# Tuning a nanobody against a COG2929 protein

The target is a protein of the COG2929 family from a hydrothermal vent metagenome, and the chain used here may be just one domain of it.

Target sequence: MDFEWDENKNKENIKNRNLDFKDVIPVFFDKNAVSYEDDRFHYPDGQRIIIIGESNNRLLYVAYAEIAEGKIIRIISARKAVKQDIQRYQRGY

The site combines strand surfaces with neighboring loops and a short stretch of helix. Facing it is a 112-residue nanobody (VHH).

Starting binder: EVQLVESGGGLVQAGGSLRLSCVASGIGSRLYIAAWYRQPPGNERDWVATIVASVTNYADSVKGRFTVSRDNAKNTLYLQMNSLEPEDTATYYCWDNTRRIWGQGTLVTVSS

This is the structural model for those sequences.
Amino acid sequence: MDFEWDENKNKENIKNRNLDFKDVIPVFFDKNAVSYEDDRFHYPDGQRIIIIGESNNRLLYVAYAEIAEGKIIRIISARKAVKQDIQRYQRGY
Amino acid sequence: EVQLVESGGGLVQAGGSLRLSCVASGIGSRLYIAAWYRQPPGNERDWVATIVASVTNYADSVKGRFTVSRDNAKNTLYLQMNSLEPEDTATYYCWDNTRRIWGQGTLVTVSS
Repeated sequence: MDFEWDENKNKENIKNRNLDFKDVIPVFFDKNAVSYEDDRFHYPDGQRIIIIGESNNRLLYVAYAEIAEGKIIRIISARKAVKQDIQRYQRGY
Repeated sequence: EVQLVESGGGLVQAGGSLRLSCVASGIGSRLYIAAWYRQPPGNERDWVATIVASVTNYADSVKGRFTVSRDNAKNTLYLQMNSLEPEDTATYYCWDNTRRIWGQGTLVTVSS
């Protein structure tokens, strides 16, 4: 029970991007993943983190937050990596 | 500015246990994705374990013997090392994946 998400947001992500959050989970097991804080906005629910990592031989860009004192990962959105994301992943930063 | 300081290394006999700590300090120093690496004498740094919230991953060589954990109230990353072997001898480093910062390392020596 380490992961959760809003089911309506997942349905939107599947509809718009053909990407189910459950298929995003392997990104968090990619030892080569890179991450950074999402400083674009102030989020009332806490700090959002971007992780870029592999799932099923695809590189994904995933926004998530930690909840329950860091015990649970809330997946907020996910998409395929674009050129800038691929470059971060290849450089390791 | 965020800094990482490892502690808990030392000399231990094979079969023994040690617990390493990595304290993150500084404004905005919360650990999100963090890892342990180790560098055996004369070798390159090897990945040991990673933690993302409650999700943990381990190198095959330590799986079942080492446990990584986090205490967010203390902003501290731990590595519990059990059933230590001489091959575990290394300098152990804490890695903040989110900020790309290394700690200074703590030496673990396992004697047979």

Residues are numbered sequentially along each chain, without an antibody numbering scheme. At the outset, the binder's CDR3 loop lies along target Ala33 to Glu37. CDR2 covers a hydrophobic patch around target Phe28, Phe29, Tyr64 and Ile73, while CDR1 reaches target Ile49, Ile51 and Glu66.

All structures and binding effects here come from computer modelling, and none is measured. Each variant makes one swap in the binder and is compared with the parent sequence, meaning the best design so far.

## 1. What does p.Arg100His do in CDR3?

Binder Arg100 hydrogen-bonds to the backbone of target Gly92 and rests against Tyr93. Histidine here is predicted to be beneficial, and this variant becomes the parent sequence.

His100 stays against Tyr93 but bonds to the backbone of target Ser35 instead. Elsewhere, binder Arg70 loses its bond to the target's Gly70 backbone. The compact ring probably helps by tying CDR3 more closely to the strand it already follows.

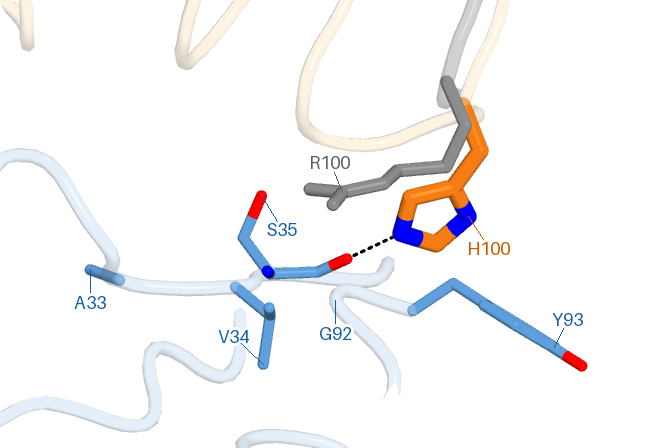
The p.Arg100His swap near target Ser35, Gly92 and Tyr93, with the old side chain gray, the new one orange and target residues blue. Only one of the repeated predictions is pictured each time, with dashes for its possible hydrogen bonds; only those that persist from model to model count as bonds in the text.

## 2. How does CDR1 respond to p.Arg30Trp?

In the parent sequence, binder Arg30 forms a salt bridge with target Glu66. Computed binding goes down sharply with tryptophan, so arginine stays.

Trp30 hydrogen-bonds to Glu66 and leans on target Glu69, but it offers these acids no positive charge. Binder Ile33 and Val52 also lose touch with target Tyr64, and binder Ser54 stops packing against target Lys71. The bulky ring may be unsettling the wider interface.

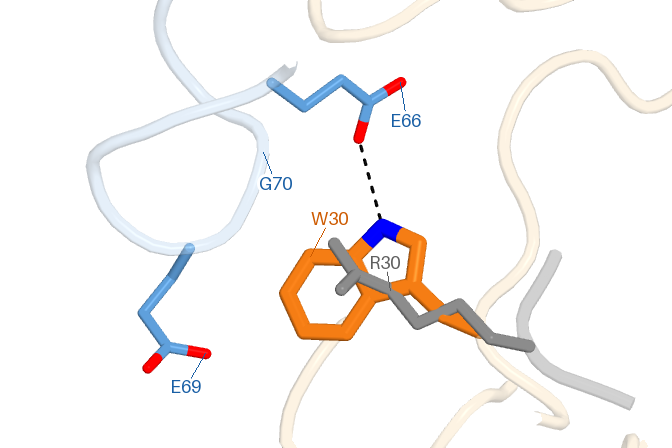
Target Glu66, Glu69 and Gly70 around p.Arg30Trp.

## 3. What follows from p.Asn57Trp?

Asn57, in the binder's CDR2, touches target Phe29 and hydrogen-bonds to the backbone of Phe28. The swap is predicted to be neutral and is not kept.

Trp57 still lies against Phe29, but it drops the hydrogen bond and finds no new partner. Whatever its larger surface contributes may simply offset the lost polar contact.

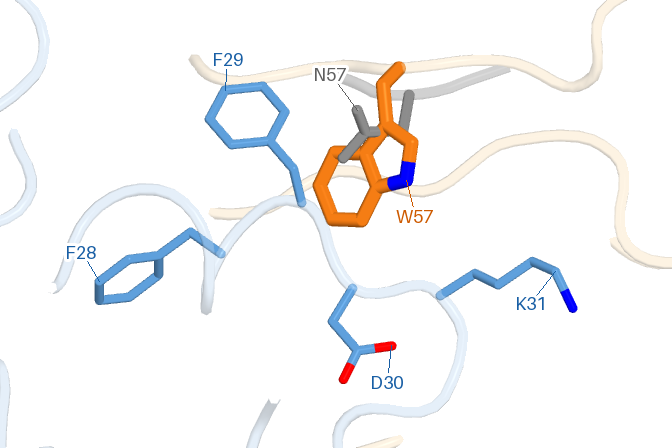
The p.Asn57Trp swap beside target Phe28, Phe29, Asp30 and Lys31.

## 4. What is the effect of p.Ala53Lys?

The methyl group of binder Ala53, in CDR2, sits against target Glu66 and Ile73. Lysine is predicted to destabilize the complex severely, and the parent sequence stands.

The variant has no reliably modelled binding position, so its contacts are unknown. A nearby glutamate might seem to invite lysine, but the space beside Ile73 is probably too tight for a long, charged side chain.

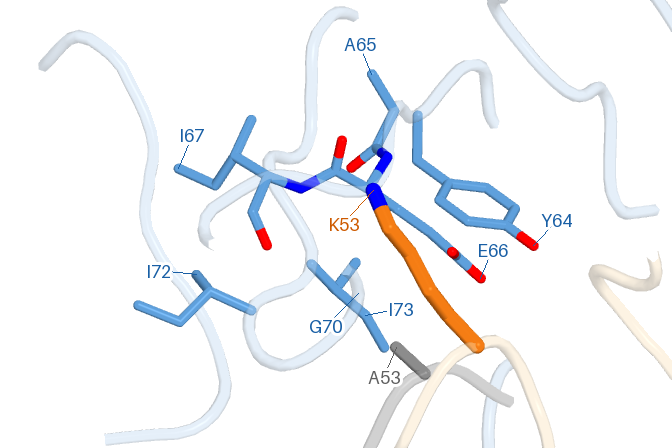
The p.Ala53Lys variant overlaid on the parent's pose, near target Tyr64, Glu66 and Ile73.

## 5. How does p.Thr98Asp affect the complex?

Binder Thr98, in CDR3, hydrogen-bonds to target Ser35 through both backbone and side chain, and it nestles against Tyr36, Glu37 and Ile49. Aspartate is expected to reduce affinity greatly and is discarded.

No trustworthy arrangement of the complex emerges. Aspartate lacks threonine's hydroxyl and methyl groups, which probably suit this partly polar, partly greasy spot. Its negative charge near Glu37 may add to the cost.

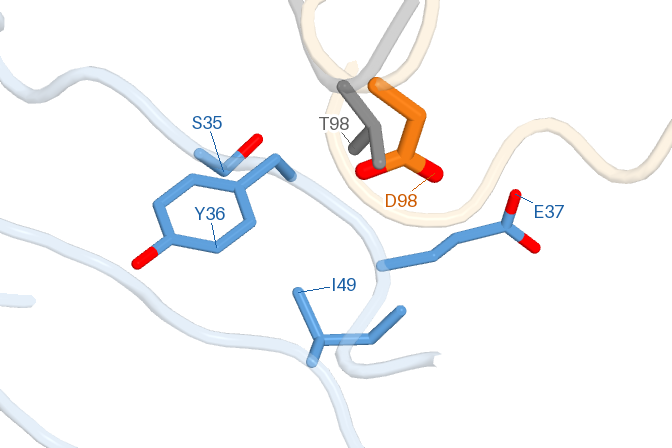
Target Ser35, Tyr36, Glu37 and Ile49 with the p.Thr98Asp variant placed on the parent's pose.

## 6. What happens with p.Asn97Ser?

Next door in CDR3, binder Asn97 hydrogen-bonds to the backbone of target Ala33 and Ser35, and to the Ser35 side chain. Serine is predicted to be strongly deleterious, so Asn97 remains.

The modelling cannot place this variant with confidence. Serine is polar too, but its short hydroxyl probably cannot span the partners reached by an amide, which donates and accepts hydrogen bonds through separate atoms.

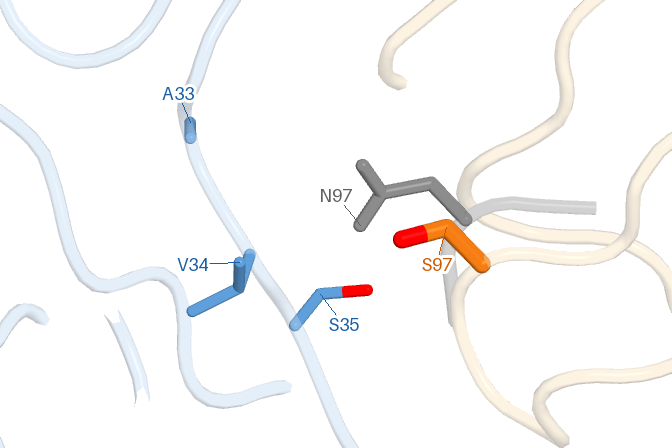
The p.Asn97Ser swap alongside target Ala33, Val34 and Ser35.

## 7. What does p.Arg99His change?

Binder Arg99, also in CDR3, makes a salt bridge with target Glu37. With histidine, computed binding goes up. The swap joins His100 in the new parent sequence.

His99 hydrogen-bonds to Glu37 and packs against it. A close-fitting ring may serve better here than a flexible arginine, whose charge attraction can be weakened by surrounding water.

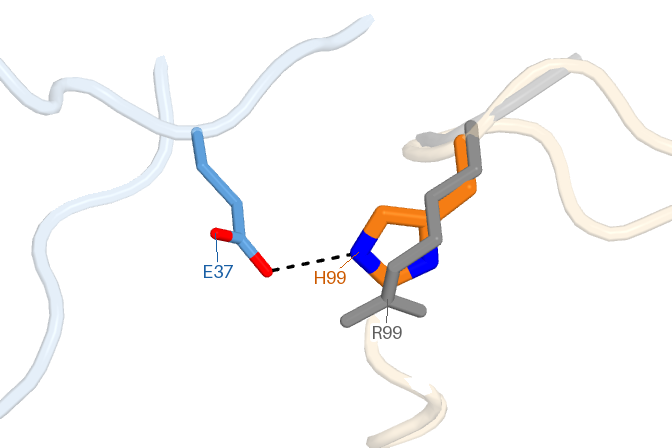
Target Glu37 next to p.Arg99His.

## 8. How does p.Ile33Leu compare?

In CDR1, binder Ile33 contacts target Ser35, Ile51 and Tyr64. Its isomer leucine is expected to leave affinity about where it is, and the parent sequence is retained.

Leu33 keeps Ser35 and Ile51 but misses Tyr64. Meanwhile binder Tyr32 gains contact with target Glu66, and binder Val55 slips off target Ile73. The surface seems to accept either branching pattern with some readjustment.

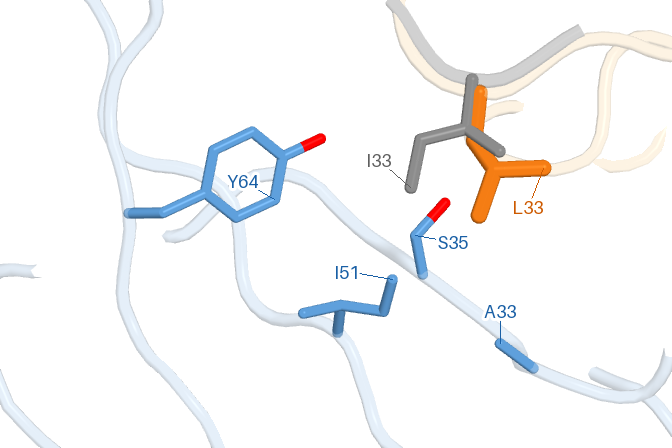
The p.Ile33Leu swap among target Ser35, Ile51 and Tyr64.

## 9. What comes of p.Tyr32His?

The ring of binder Tyr32, in CDR1, lies against target Glu37, Gln47 and Ile49. A large drop in affinity is predicted for histidine, and tyrosine stays.

His32 touches the same residues and even adds a hydrogen bond to Glu37, so the local contacts do not explain the drop. Binder Ile33 does lose target Tyr64, and binder Val55 loses target Ile73, but those losses also accompany the neutral Leu33 swap. Perhaps the smaller, more polar ring covers Ile49 less well.

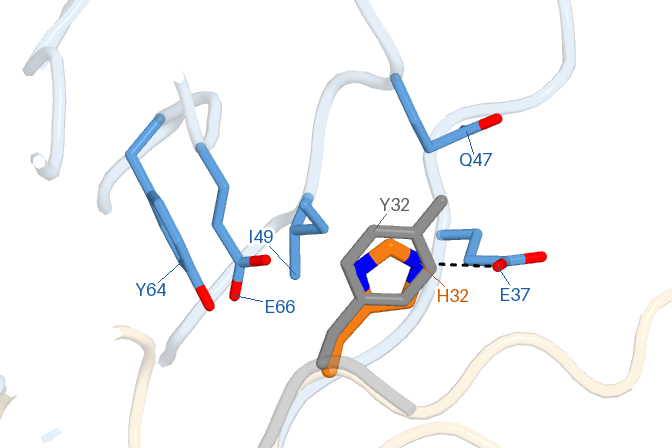
Target Glu37, Gln47 and Ile49 around p.Tyr32His.

## 10. How does CDR2 respond to p.Asn57Tyr?

In the current parent sequence, binder Asn57 touches target Phe29 and hydrogen-bonds to its backbone. Tyrosine is predicted to stabilize the complex and is carried forward with both histidines.

Tyr57 extends across target Phe29, Asp30 and Lys31, hydrogen-bonding to the backbone of the latter two. Tryptophan reaches only Phe29, so the gain probably reflects how this ring fits the loop more than bulk alone.

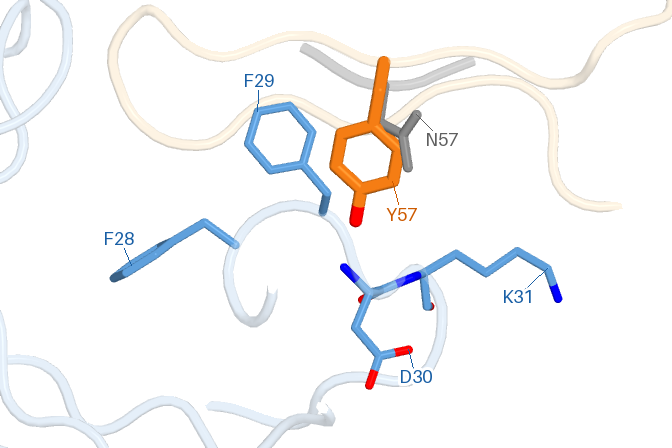
The p.Asn57Tyr swap beside target Phe29, Asp30 and Lys31.

## 11. What is the effect of p.Ser54Ala?

Binder Ser54, in CDR2, hydrogen-bonds to target Asp2 and to the backbone of Lys71, a residue it also packs against. Computed binding hardly moves with alanine, and the swap is not adopted.

Ala54 keeps only the packing against Lys71. The serine's hydrogen bonds apparently add little overall, perhaps because water can satisfy the same groups about as well.

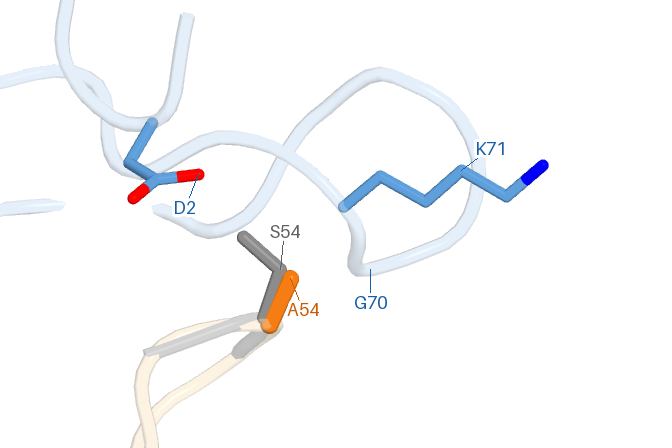
Target Asp2, Gly70 and Lys71 near p.Ser54Ala.

## 12. What follows from p.Thr98Met?

Binder Thr98 still hydrogen-bonds to target Ser35 and fits against Tyr36 and Ile49. Methionine is predicted to be highly deleterious, leaving the parent sequence unchanged.

The variant yields no dependable binding geometry. Since methionine is uncharged, charge repulsion cannot be the whole story at this position. Threonine's hydroxyl and short, branched shape are the likelier requirements.

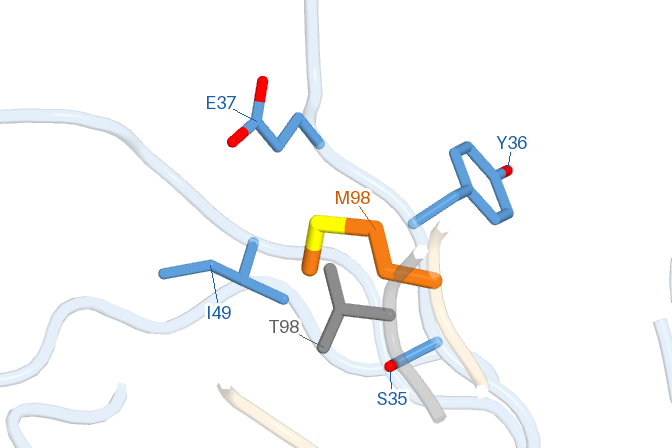
The p.Thr98Met swap near target Ser35, Tyr36 and Ile49.

## 13. What does p.Tyr32Asp do in CDR1?

Binder Tyr32 now contacts target Glu37, Gln47, Ile49 and Glu66. Computed binding falls steeply with aspartate, which is set aside.

How this variant would sit on the target is uncertain. It removes the ring and would put a negative charge near two glutamates. Together with the histidine result, this suggests that the site prefers a broad, largely nonpolar ring.

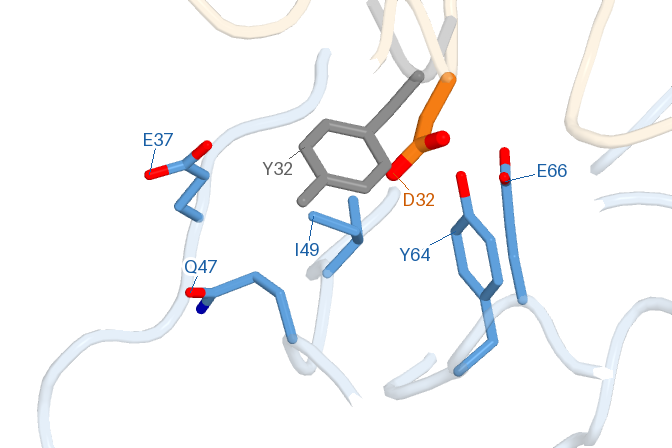
The p.Tyr32Asp variant overlaid on the parent's pose, with target Glu37, Gln47, Ile49 and Glu66.

## 14. How does p.Tyr57Phe compare?

Binder Tyr57 lies along target Phe29, Asp30 and Lys31, with hydrogen bonds to the Asp30 and Lys31 backbone. Removing its hydroxyl is predicted to be neutral, and the parent sequence keeps tyrosine.

Phe57 preserves the packing without those bonds. This suggests that tyrosine's advantage over asparagine comes mainly from its six-membered ring.

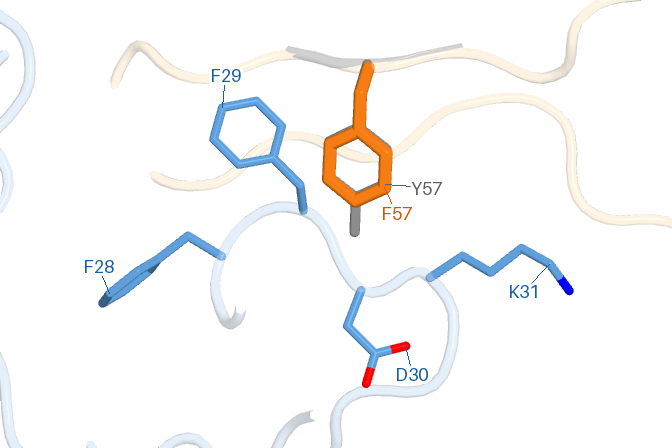
Target Phe29, Asp30 and Lys31 alongside p.Tyr57Phe.

## 15. What happens with p.Val52Ala?

In CDR2, binder Val52 meets the hydrophobic side chains of target Phe28, Tyr64 and Ile73. No appreciable change in affinity is expected with alanine, so valine is retained.

Ala52 only grazes Ile73, and binder Val55 loses contact with target Asp2. The contacts do not explain why so much lost packing costs so little, though neighboring residues may bear most of the load.

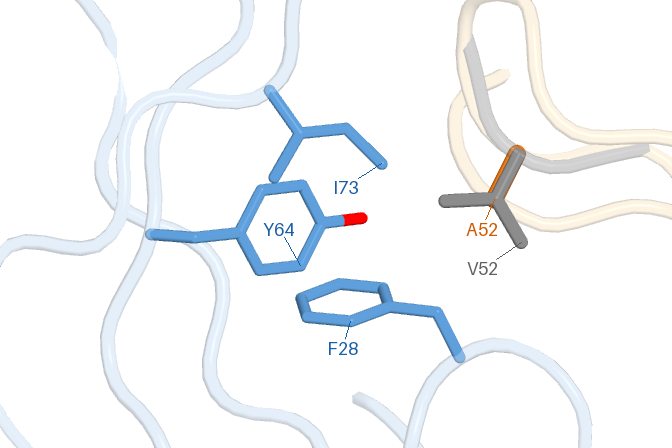
The p.Val52Ala swap facing target Phe28, Tyr64 and Ile73.

## 16. How does p.His100Tyr affect the complex?

Binder His100 links CDR3 to the backbone of target Ser35 and rests against Tyr93. Tyrosine is predicted to destabilize the complex markedly, and histidine stays.

No convincing bound position is found. Tyrosine probably cannot reproduce the bond made by histidine's ring nitrogen. Unlike the original arginine, it is also too rigid to bend readily toward another partner.

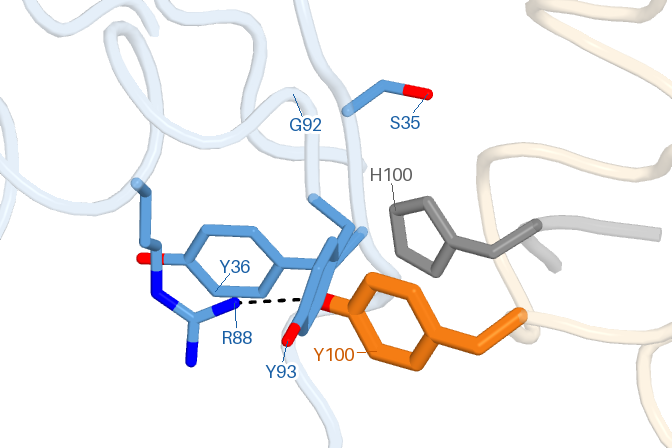
Target Ser35, Tyr36, Gly92 and Tyr93 around p.His100Tyr.

## 17. What comes of p.Thr98Lys?

Binder Thr98 holds target Ser35 by hydrogen bonds while touching Tyr36 and Ile49. Lysine is expected to reduce affinity substantially and is not taken forward.

Its placement on the target is unresolved, despite the prospect of pairing with nearby target Glu37. Acidic, hydrophobic and basic replacements all fare poorly in the predictions, which points to a specific fit for threonine.

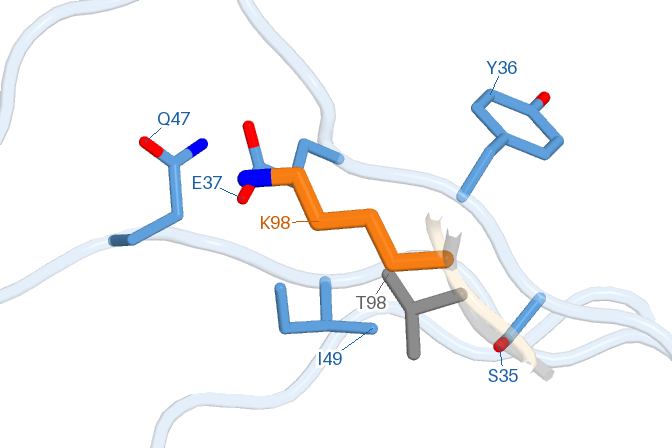
The p.Thr98Lys variant placed on the parent's pose, near target Ser35, Glu37 and Ile49.

## 18. What does p.Val52Met change?

Binder Val52 sits against target Phe28, Tyr64 and Ile73. With methionine, computed binding goes down a long way, and the parent sequence stands.

Met52 keeps Phe28 but trades Tyr64 and Ile73 for target Ile51. The backbone of binder Ala53 gains a hydrogen bond to target Glu66, while binder Tyr57 loses its bond to the target's Lys31 backbone. Because alanine is tolerated, crowding that shifts CDR2 is a likelier cause than lost packing.

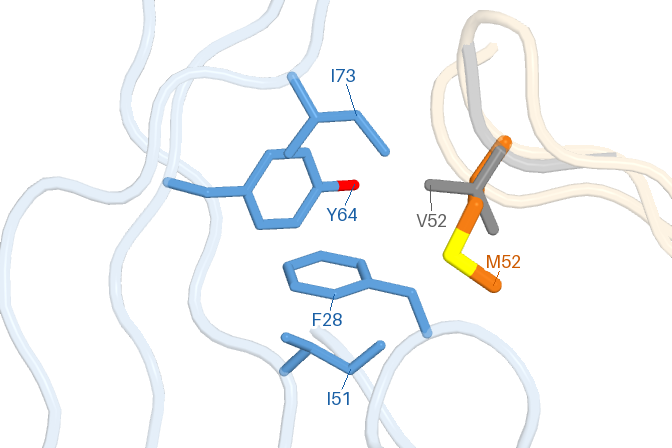
The p.Val52Met swap among target Phe28, Ile51, Tyr64 and Ile73.

## 19. How does CDR3 respond to p.Asn97Tyr?

The amide of binder Asn97 hydrogen-bonds along target Ala33 and Ser35. Tyrosine is predicted to be severely deleterious, so asparagine is kept.

The modelling again gives no reliable complex. With both a smaller and a larger hydroxyl-bearing residue disfavored, the amide's particular reach and bonding pattern appear to be what matters.

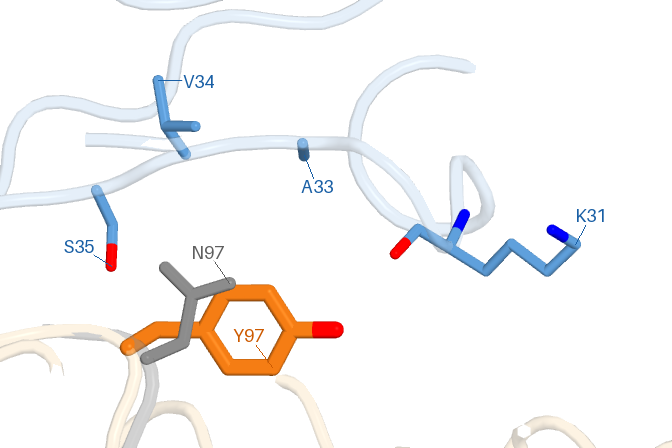
The p.Asn97Tyr variant overlaid on the parent's pose, beside target Ala33, Val34 and Ser35.

## The resulting design

The best design combines p.Arg100His, p.Arg99His and p.Asn57Tyr. It is predicted to bind far better than the starting nanobody, and its interface is modelled with confidence.

Final binder: EVQLVESGGGLVQAGGSLRLSCVASGIGSRLYIAAWYRQPPGNERDWVATIVASVTYYADSVKGRFTVSRDNAKNTLYLQMNSLEPEDTATYYCWDNTHHIWGQGTLVTVSS

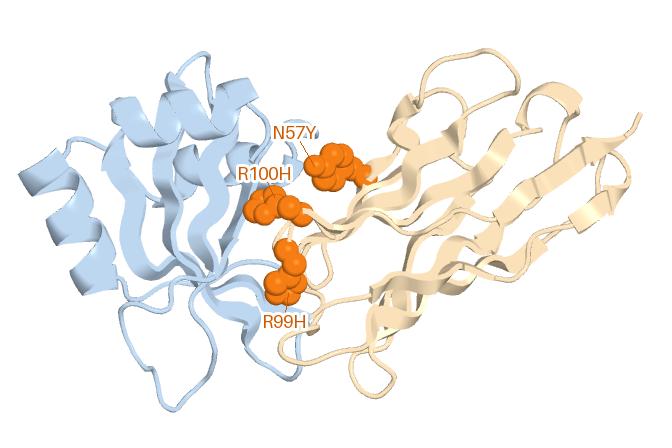
The whole final complex, with the target pale blue, the binder pale orange and the side chains that differ from the start as orange spheres.

## What this target wants from a binder

The predictions favor a precise polar fit between CDR3 and the target's Ala33 to Glu37 stretch. Binder Asn97 supplies an amide and Thr98 a small, branched alcohol, both engaging target Ser35, and every replacement tried for them is heavily penalized. Histidine is preferred over arginine at binder position 99, facing target Glu37, and at position 100, between target Ser35 and Tyr93.

Six-membered aromatic rings are favored at two places on the binder: tyrosine at 32, over target Ile49, and tyrosine or phenylalanine at 57, along target Phe29 to Lys31. Near target Ile73, the predictions favor small side chains, with valine or alanine at binder position 52 and alanine at 53. Binder position 33 accepts isoleucine or leucine, and the hydroxyl at 54 appears dispensable. Arginine is preferred over tryptophan at binder position 30, although its salt bridge is absent from the final model.

The predictions argue against long side chains at binder positions 52 and 53, smaller polar residues at 32, tyrosine at 100, and disturbing Asn97 or Thr98. They also caution against adding lysine just because a target glutamate is close, since shape appears to matter more at those positions than opposite charge.